# Reading a minibinder's interface with a BrnT toxin

The target is a BrnT family toxin from a Hyphomicrobiales bacterium: MMPKPRQAYTLVEEAGFAEFEWHEAKRSRNWNVHQLDFEDVKDIFLRPHVCAPSIRGKEQRWSAVGLLDGVEVTVIFTMRGERCRLISARRARHDERRTYHEAVRHRSTEGKN

The starting binder has 63 residues: QIRRAYDYLIRLLVNQLKANGNPDLASALLKEGFSLSSSGGSSKEYQDLIQEFFDEFWDKINQ

Here is the predicted structure of the unmutated complex.
Amino acid sequence: MMPKPRQAYTLVEEAGFAEFEWHEAKRSRNWNVHQLDFEDVKDIFLRPHVCAPSIRGKEQRWSAVGLLDGVEVTVIFTMRGERCRLISARRARHDERRTYHEAVRHRSTEGKN
Amino acid sequence: QIRRAYDYLIRLLVNQLKANGNPDLASALLKEGFSLSSSGGSSKEYQDLIQEFFDEFWDKINQ
Repeated sequence: MMPKPRQAYTLVEEAGFAEFEWHEAKRSRNWNVHQLDFEDVKDIFLRPHVCAPSIRGKEQRWSAVGLLDGVEVTVIFTMRGERCRLISARRARHDERRTYHEAVRHRSTEGKN
Repeated sequence: QIRRAYDYLIRLLVNQLKANGNPDLASALLKEGFSLSSSGGSSKEYQDLIQEFFDEFWDKINQ
């Protein structure tokens, strides 16, 4: 019997984030380390992505996996008022990529676009 | 709009609570989230609601 998953990703067609923010030093660090620019990364929320609450602490943070220019990326974010605050972005791990693609495939066979 | 963004997060947390085996908590969050959405809740009210249930989620996964 398999244990219940600690995180359950939900497929989301499009998030309703009107505005984004980030600390510029974290943006620069993220670019230097991961070659992902927060300015580009925010666009994953305009297309199908999967998202779940973060399990790395009590802080209200969320994890999203989406596609950016053909590459699966994982983004950690939180909300500040009406703004979506980007915290970090990296290339998705193998299991995160699998989760993303299974969700997108399931969407095509069960629902309408 | 603030309502769409927070409804998105509420739905994520509802689904998570169901997946963790907590359908009563999930139903409560869904009901309260709908009430806030219908009455035009502020970002603070949404944040407070989400935080309450996020804490429950955190507690449940650490049992």

The site is a surface of strands and loops. Binder helix 1 lies across target C51, W62, F77 and M79, while helix 3 follows the target stretch from P53 to W62. All structures and effects on binding here are a prediction model's estimates, not measurements.

## The margins of the site

Step 1 combines L12V, N15D and W58V. Binder L12 touches target T10, C51 and W62, N15 hydrogen-bonds to target T10, and W58 covers target I55, G57 and K58. The modelled interaction gets weaker. The first two positions keep their partners, but the valine at 58 only grazes target I55. Losing the broad ring may be the cost, though no mutation is isolated.

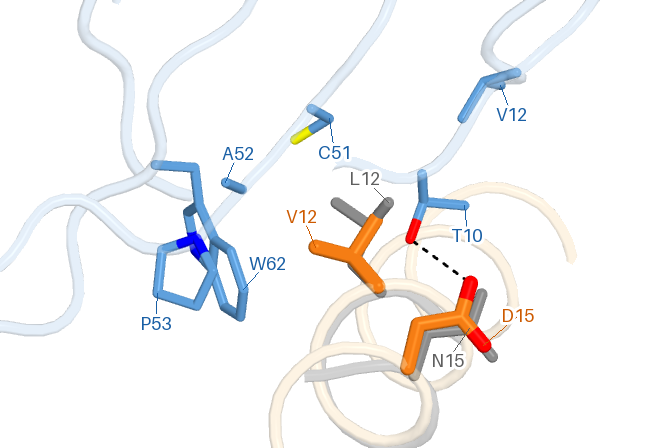
L12V and N15D near target T10, C51 and W62, with old side chains gray, new ones orange and target residues blue. Each close-up shows one of several predicted models, with close polar atoms joined by dashes; the text follows the consensus of the predictions, so the two can differ.

Step 2 returns to the starting design, still the current lead, with I61L, where isoleucine rests on target I55. Binding is predicted to weaken. Leucine keeps that contact, and binder F54 loses target E59, but the contacts offer no clear explanation.

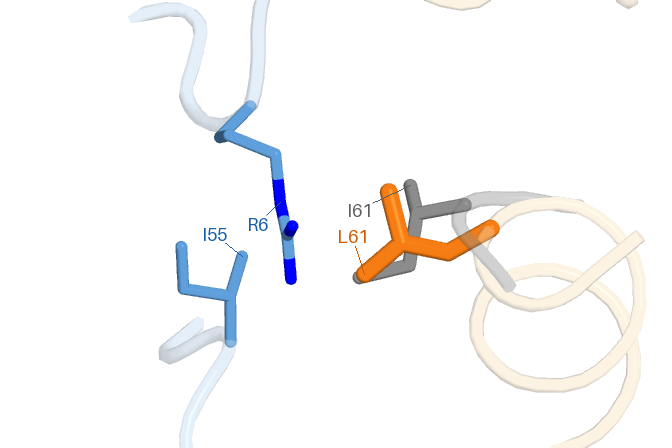
I61L beside target R6 and I55.

Step 3, Q51Y, replaces a glutamine that hydrogen-bonds to target Q60. The modelled interaction becomes much weaker, and no reliable pose emerges. A bulky ring may fit poorly where a flexible polar side chain meets the loop.

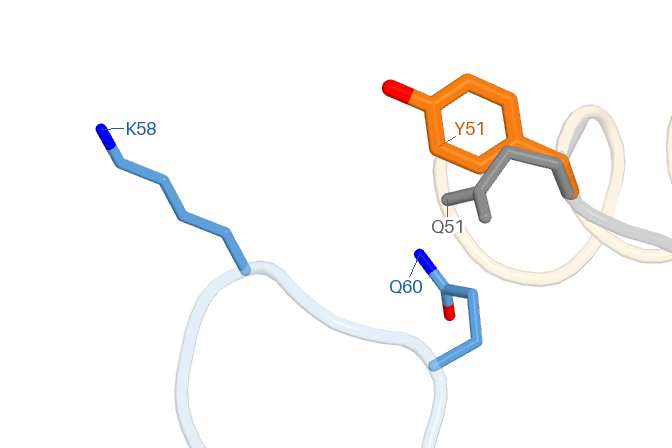
Q51Y near target K58 and Q60.

## The hydrophobic centre and helix 3

Step 4 is L9H, at a leucine nestled against target W62, F77 and M79. The modelled interaction weakens sharply. Histidine hydrogen-bonds to target Q60 and keeps M79 but leaves both aromatic rings, suggesting that a polar bond cannot replace this hydrophobic packing.

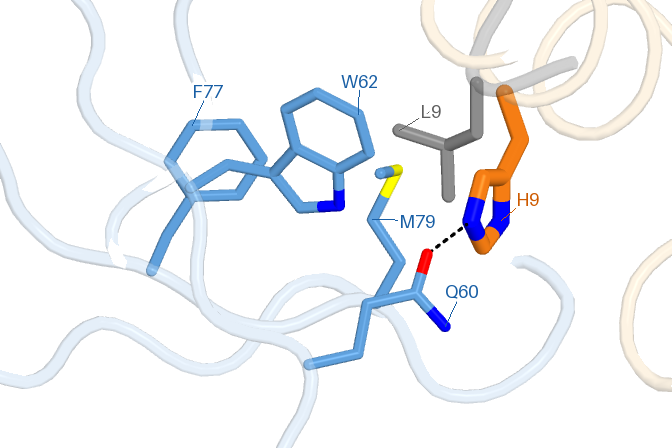
L9H among target Q60, W62, F77 and M79.

Step 5, I61S, changes the isoleucine on target I55. The result is a far weaker modelled interaction. Serine touches target P5 instead, while binder F54 loses target W62 and F57 loses target P53. A larger hydrophobic side chain probably steadies this end of the helix.

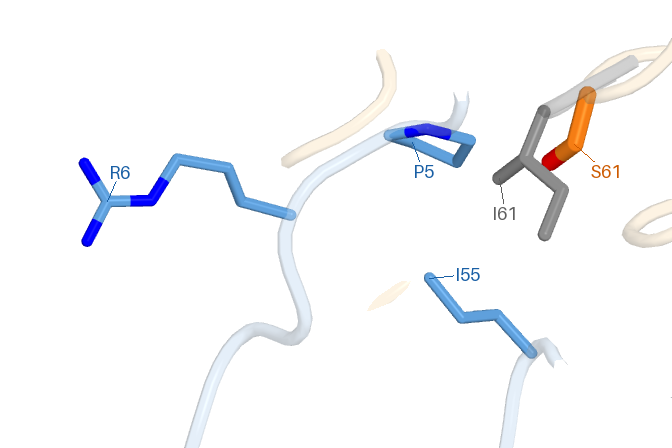
I61S with target P5, R6 and I55.

Step 6 brings S39A, Q47Y and D55S. Binder S39 has no steady partner, Q47 hydrogen-bonds to the backbone of target M79, and D55 brushes target K58. The modelled interaction gets stronger, and this becomes the current lead. Y47 lies against target Q60 and M79 and hydrogen-bonds to target E59 and, through its backbone, Q60. Binder S55 settles against target K58, Q51 gains bonds to the loop backbone, and A39 stays clear. A closer fit along the loop is plausible, but the credit belongs to the trio.

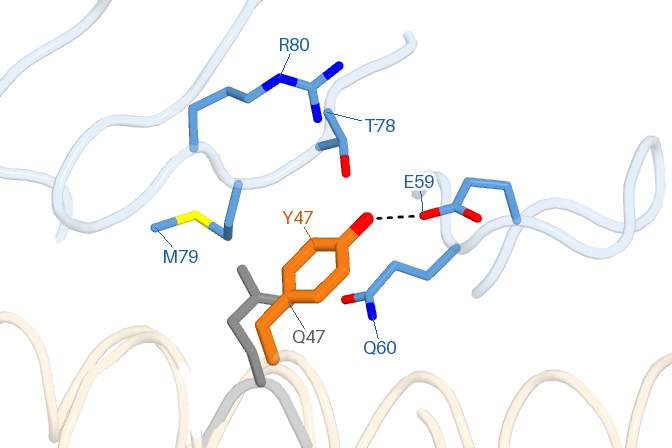
Q47Y beside target E59, Q60 and M79.

## Helix 1 across the strands

Step 7 makes Y6L, Y8L and Q16F. Binder Y6 touches target M79 and bonds to the G81 backbone, Y8 only skims target E14 and A15 in this lead, and Q16 bonds to the backbone of target R6 and A8. The modelled interaction is much weaker, with no dependable pose. None of the new side chains can hydrogen-bond, which may matter, but their effects cannot be separated.

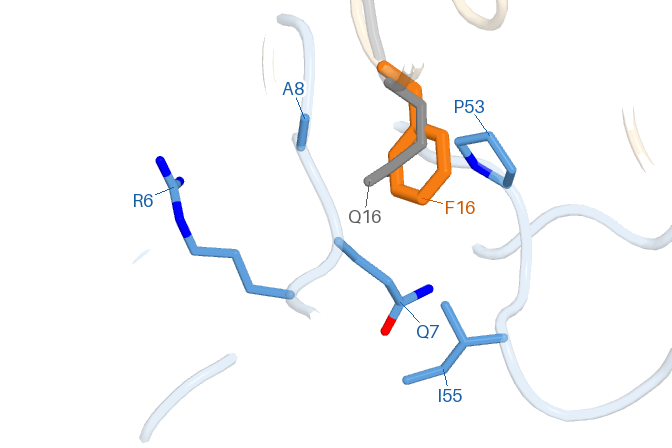
Q16F, laid onto the earlier design's pose, near target R6, Q7, A8 and P53.

Step 8, L9R, revisits the leucine on target W62, F77 and M79. Predicted binding weakens greatly, and the model cannot place the binder with confidence. As with histidine, the likely trouble is a polar group, now charged, in a hydrophobic patch.

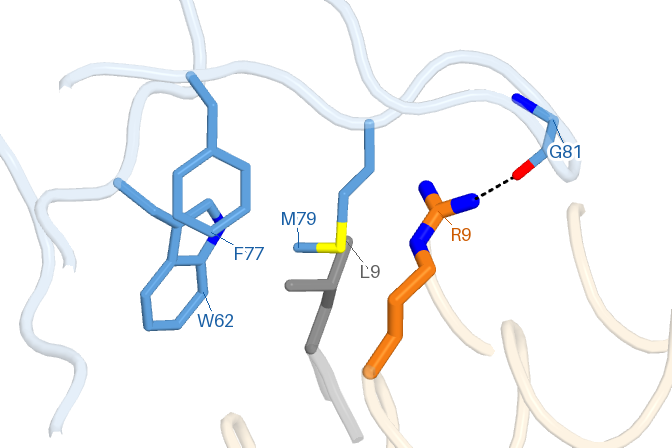
L9R facing target W62, F77 and M79.

Step 9 takes L12V alone, at the leucine touching target T10, C51 and W62. The modelled interaction strengthens, giving a new current lead. Valine trades target T10 for A52, and binder Y8 regains a hydrogen bond to target H49 lost in step 6. The shorter side chain may let the helix seat better. Step 1 included this mutation with others and on a different background, so a group's result need not describe each member.

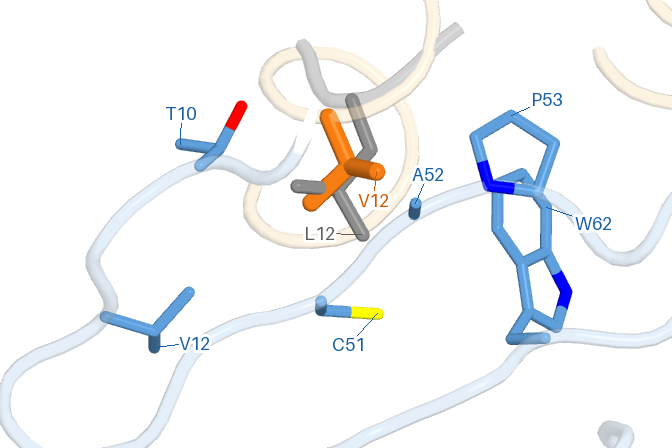
L12V against target C51, A52 and W62.

Step 10 combines R4K, Y8N and N15D. Binder R4 has no lasting contact, Y8 lies on target V12, A15, H49 and C51, and N15 bonds to target T10. The modelled interaction gets far weaker, leaving no trustworthy pose. Removing the tyrosine ring is one suspect among the three changes.

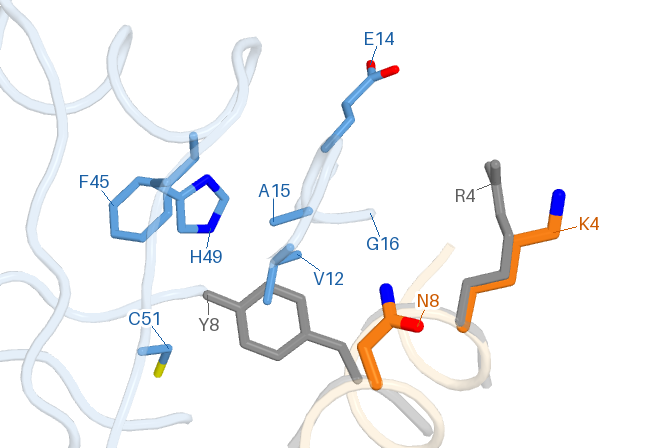
Y8N and R4K, laid onto the earlier design's pose, near target V12, A15, H49 and C51.

## The two ends of helix 3

Step 11 makes N15Q, W58F and I61G. Binder N15 bonds to target T10, W58 touches target G57 and K58, and I61 contacts target R6 and I55. The modelled interaction weakens greatly. Q15 loses the bond, F58 moves to target I55, and G61 has no steady partner. Glycine removes packing and tends to destabilize helices, so it could contribute, consistent with I61S.

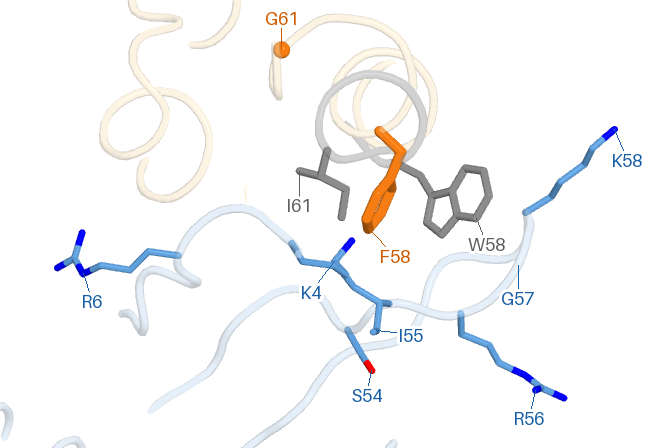
W58F and I61G near target R6, I55, G57 and K58.

Step 12 is K44Q, at a lysine with no steady target contact. The modelled interaction is essentially unchanged, and the current lead stays. Glutamine also makes no contact, so the charge here seems to matter little.

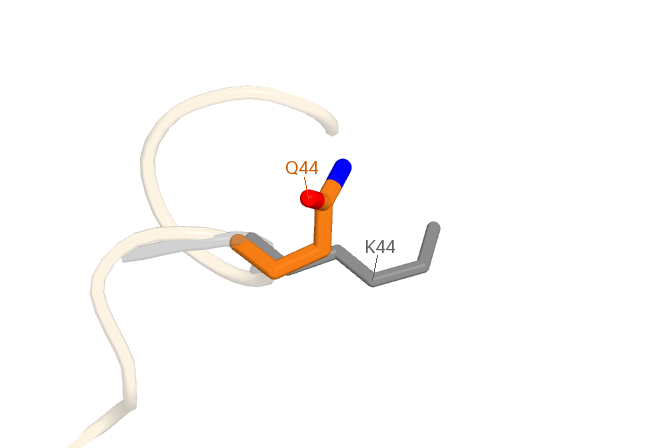
K44Q, with no target residue close enough to be drawn.

## Around the central strands and the adjoining loop

Step 13 isolates Y8N, replacing the tyrosine that spans target V12, A15 and C51 and bonds to H49. A much weaker modelled interaction results. Asparagine just reaches target T10, the pose shifts, and binder L13 loses target W62. The ring probably helps position the binder, and its loss could account for step 10.

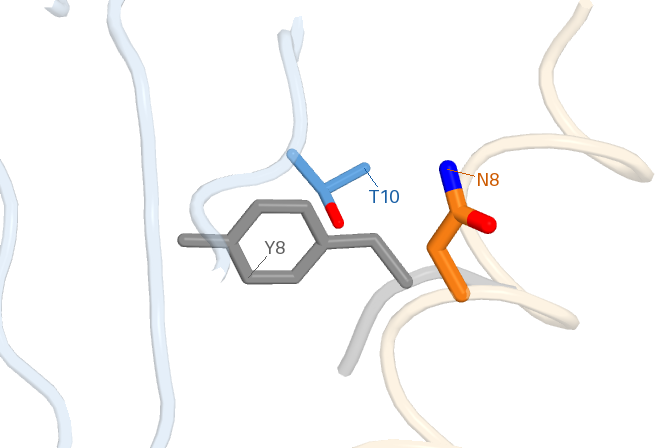
Y8N near target T10, with the old binder laid onto the new pose.

Step 14 brings L9I, N20W and Y47T. Binder L9 sits on target W62, F77 and M79, N20 grazes target P5 and R6, and Y47 lies on target Q60 and M79. The modelled interaction becomes far weaker. I9 keeps the same partners and W20 meets target P5, but T47 loses touch and binder Q51 drops its bonds to the loop backbone. This points to position 47 without isolating it.

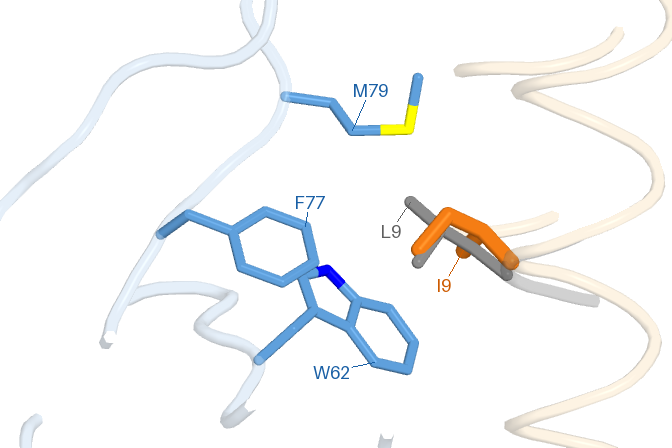
L9I against target W62, F77 and M79.

Step 15, R11I, replaces an arginine that hydrogen-bonds to the backbone of target L11. Predicted binding is much weaker. Isoleucine makes only glancing contact with target T10, and the pose shifts. Arginine's long polar reach may tether the helix to the strand edge.

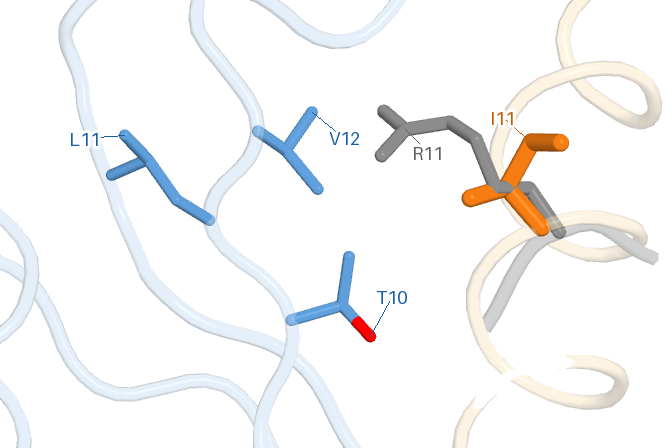
R11I near target T10, L11 and V12.

Step 16 applies I61L to the current lead, where isoleucine touches target R6 and I55. The modelled interaction stays about level, and the mutation is not kept. Leucine retains both partners. Since it weakened the prediction in step 2, its effect appears to depend on the background.

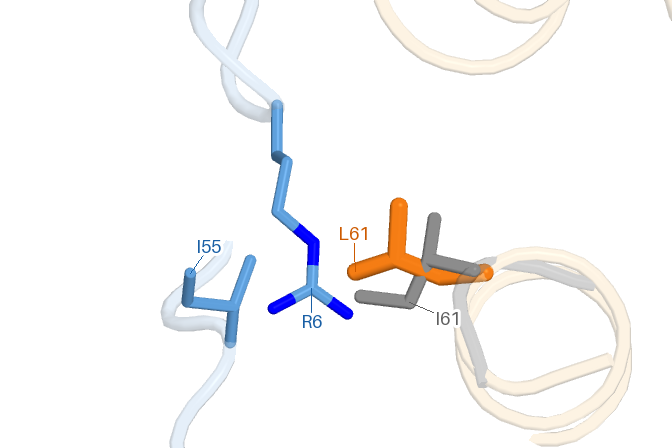
I61L next to target R6 and I55.

## The whole interface

The best design carries L12V, S39A, Q47Y and D55S. Its modelled interaction is far stronger than the starting design's, and its interface is confidently predicted.

Its sequence is: QIRRAYDYLIRVLVNQLKANGNPDLASALLKEGFSLSSAGGSSKEYYDLIQEFFSEFWDKINQ

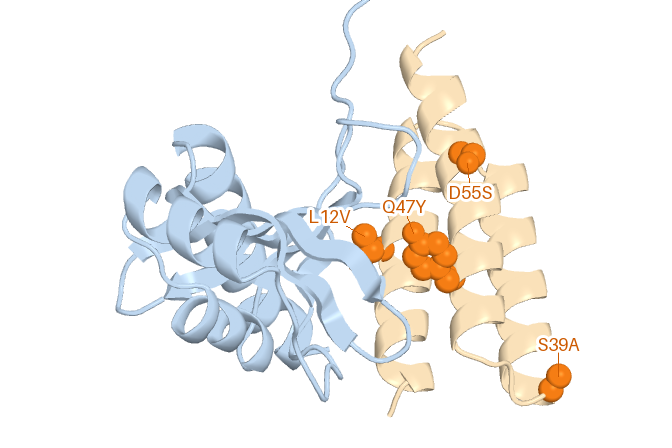
The final complex, with the target pale blue, the binder pale orange and side chains that differ from the start as orange spheres.

On helix 1, the predictions favor leucine at 9 against target W62, F77 and M79, compact valine at 12 beside target C51 and A52, tyrosine at 8 by target H49, and arginine at 11 reaching the target backbone. Binder Y6, N15 and Q16 supply hydrogen bonds, though they were changed only in groups.

On helix 3, they favor glutamine at 51 against the target loop and isoleucine or, in the final background, leucine at 61 on target I55. Y47, S55 and W58 line the same loop, with support only from combined mutations, and F54 makes broad contact but is untested. The predictions argue against polar or charged residues at 9, tyrosine at 51, small polar replacements at 8 or 61, and a short hydrophobic side chain at 11.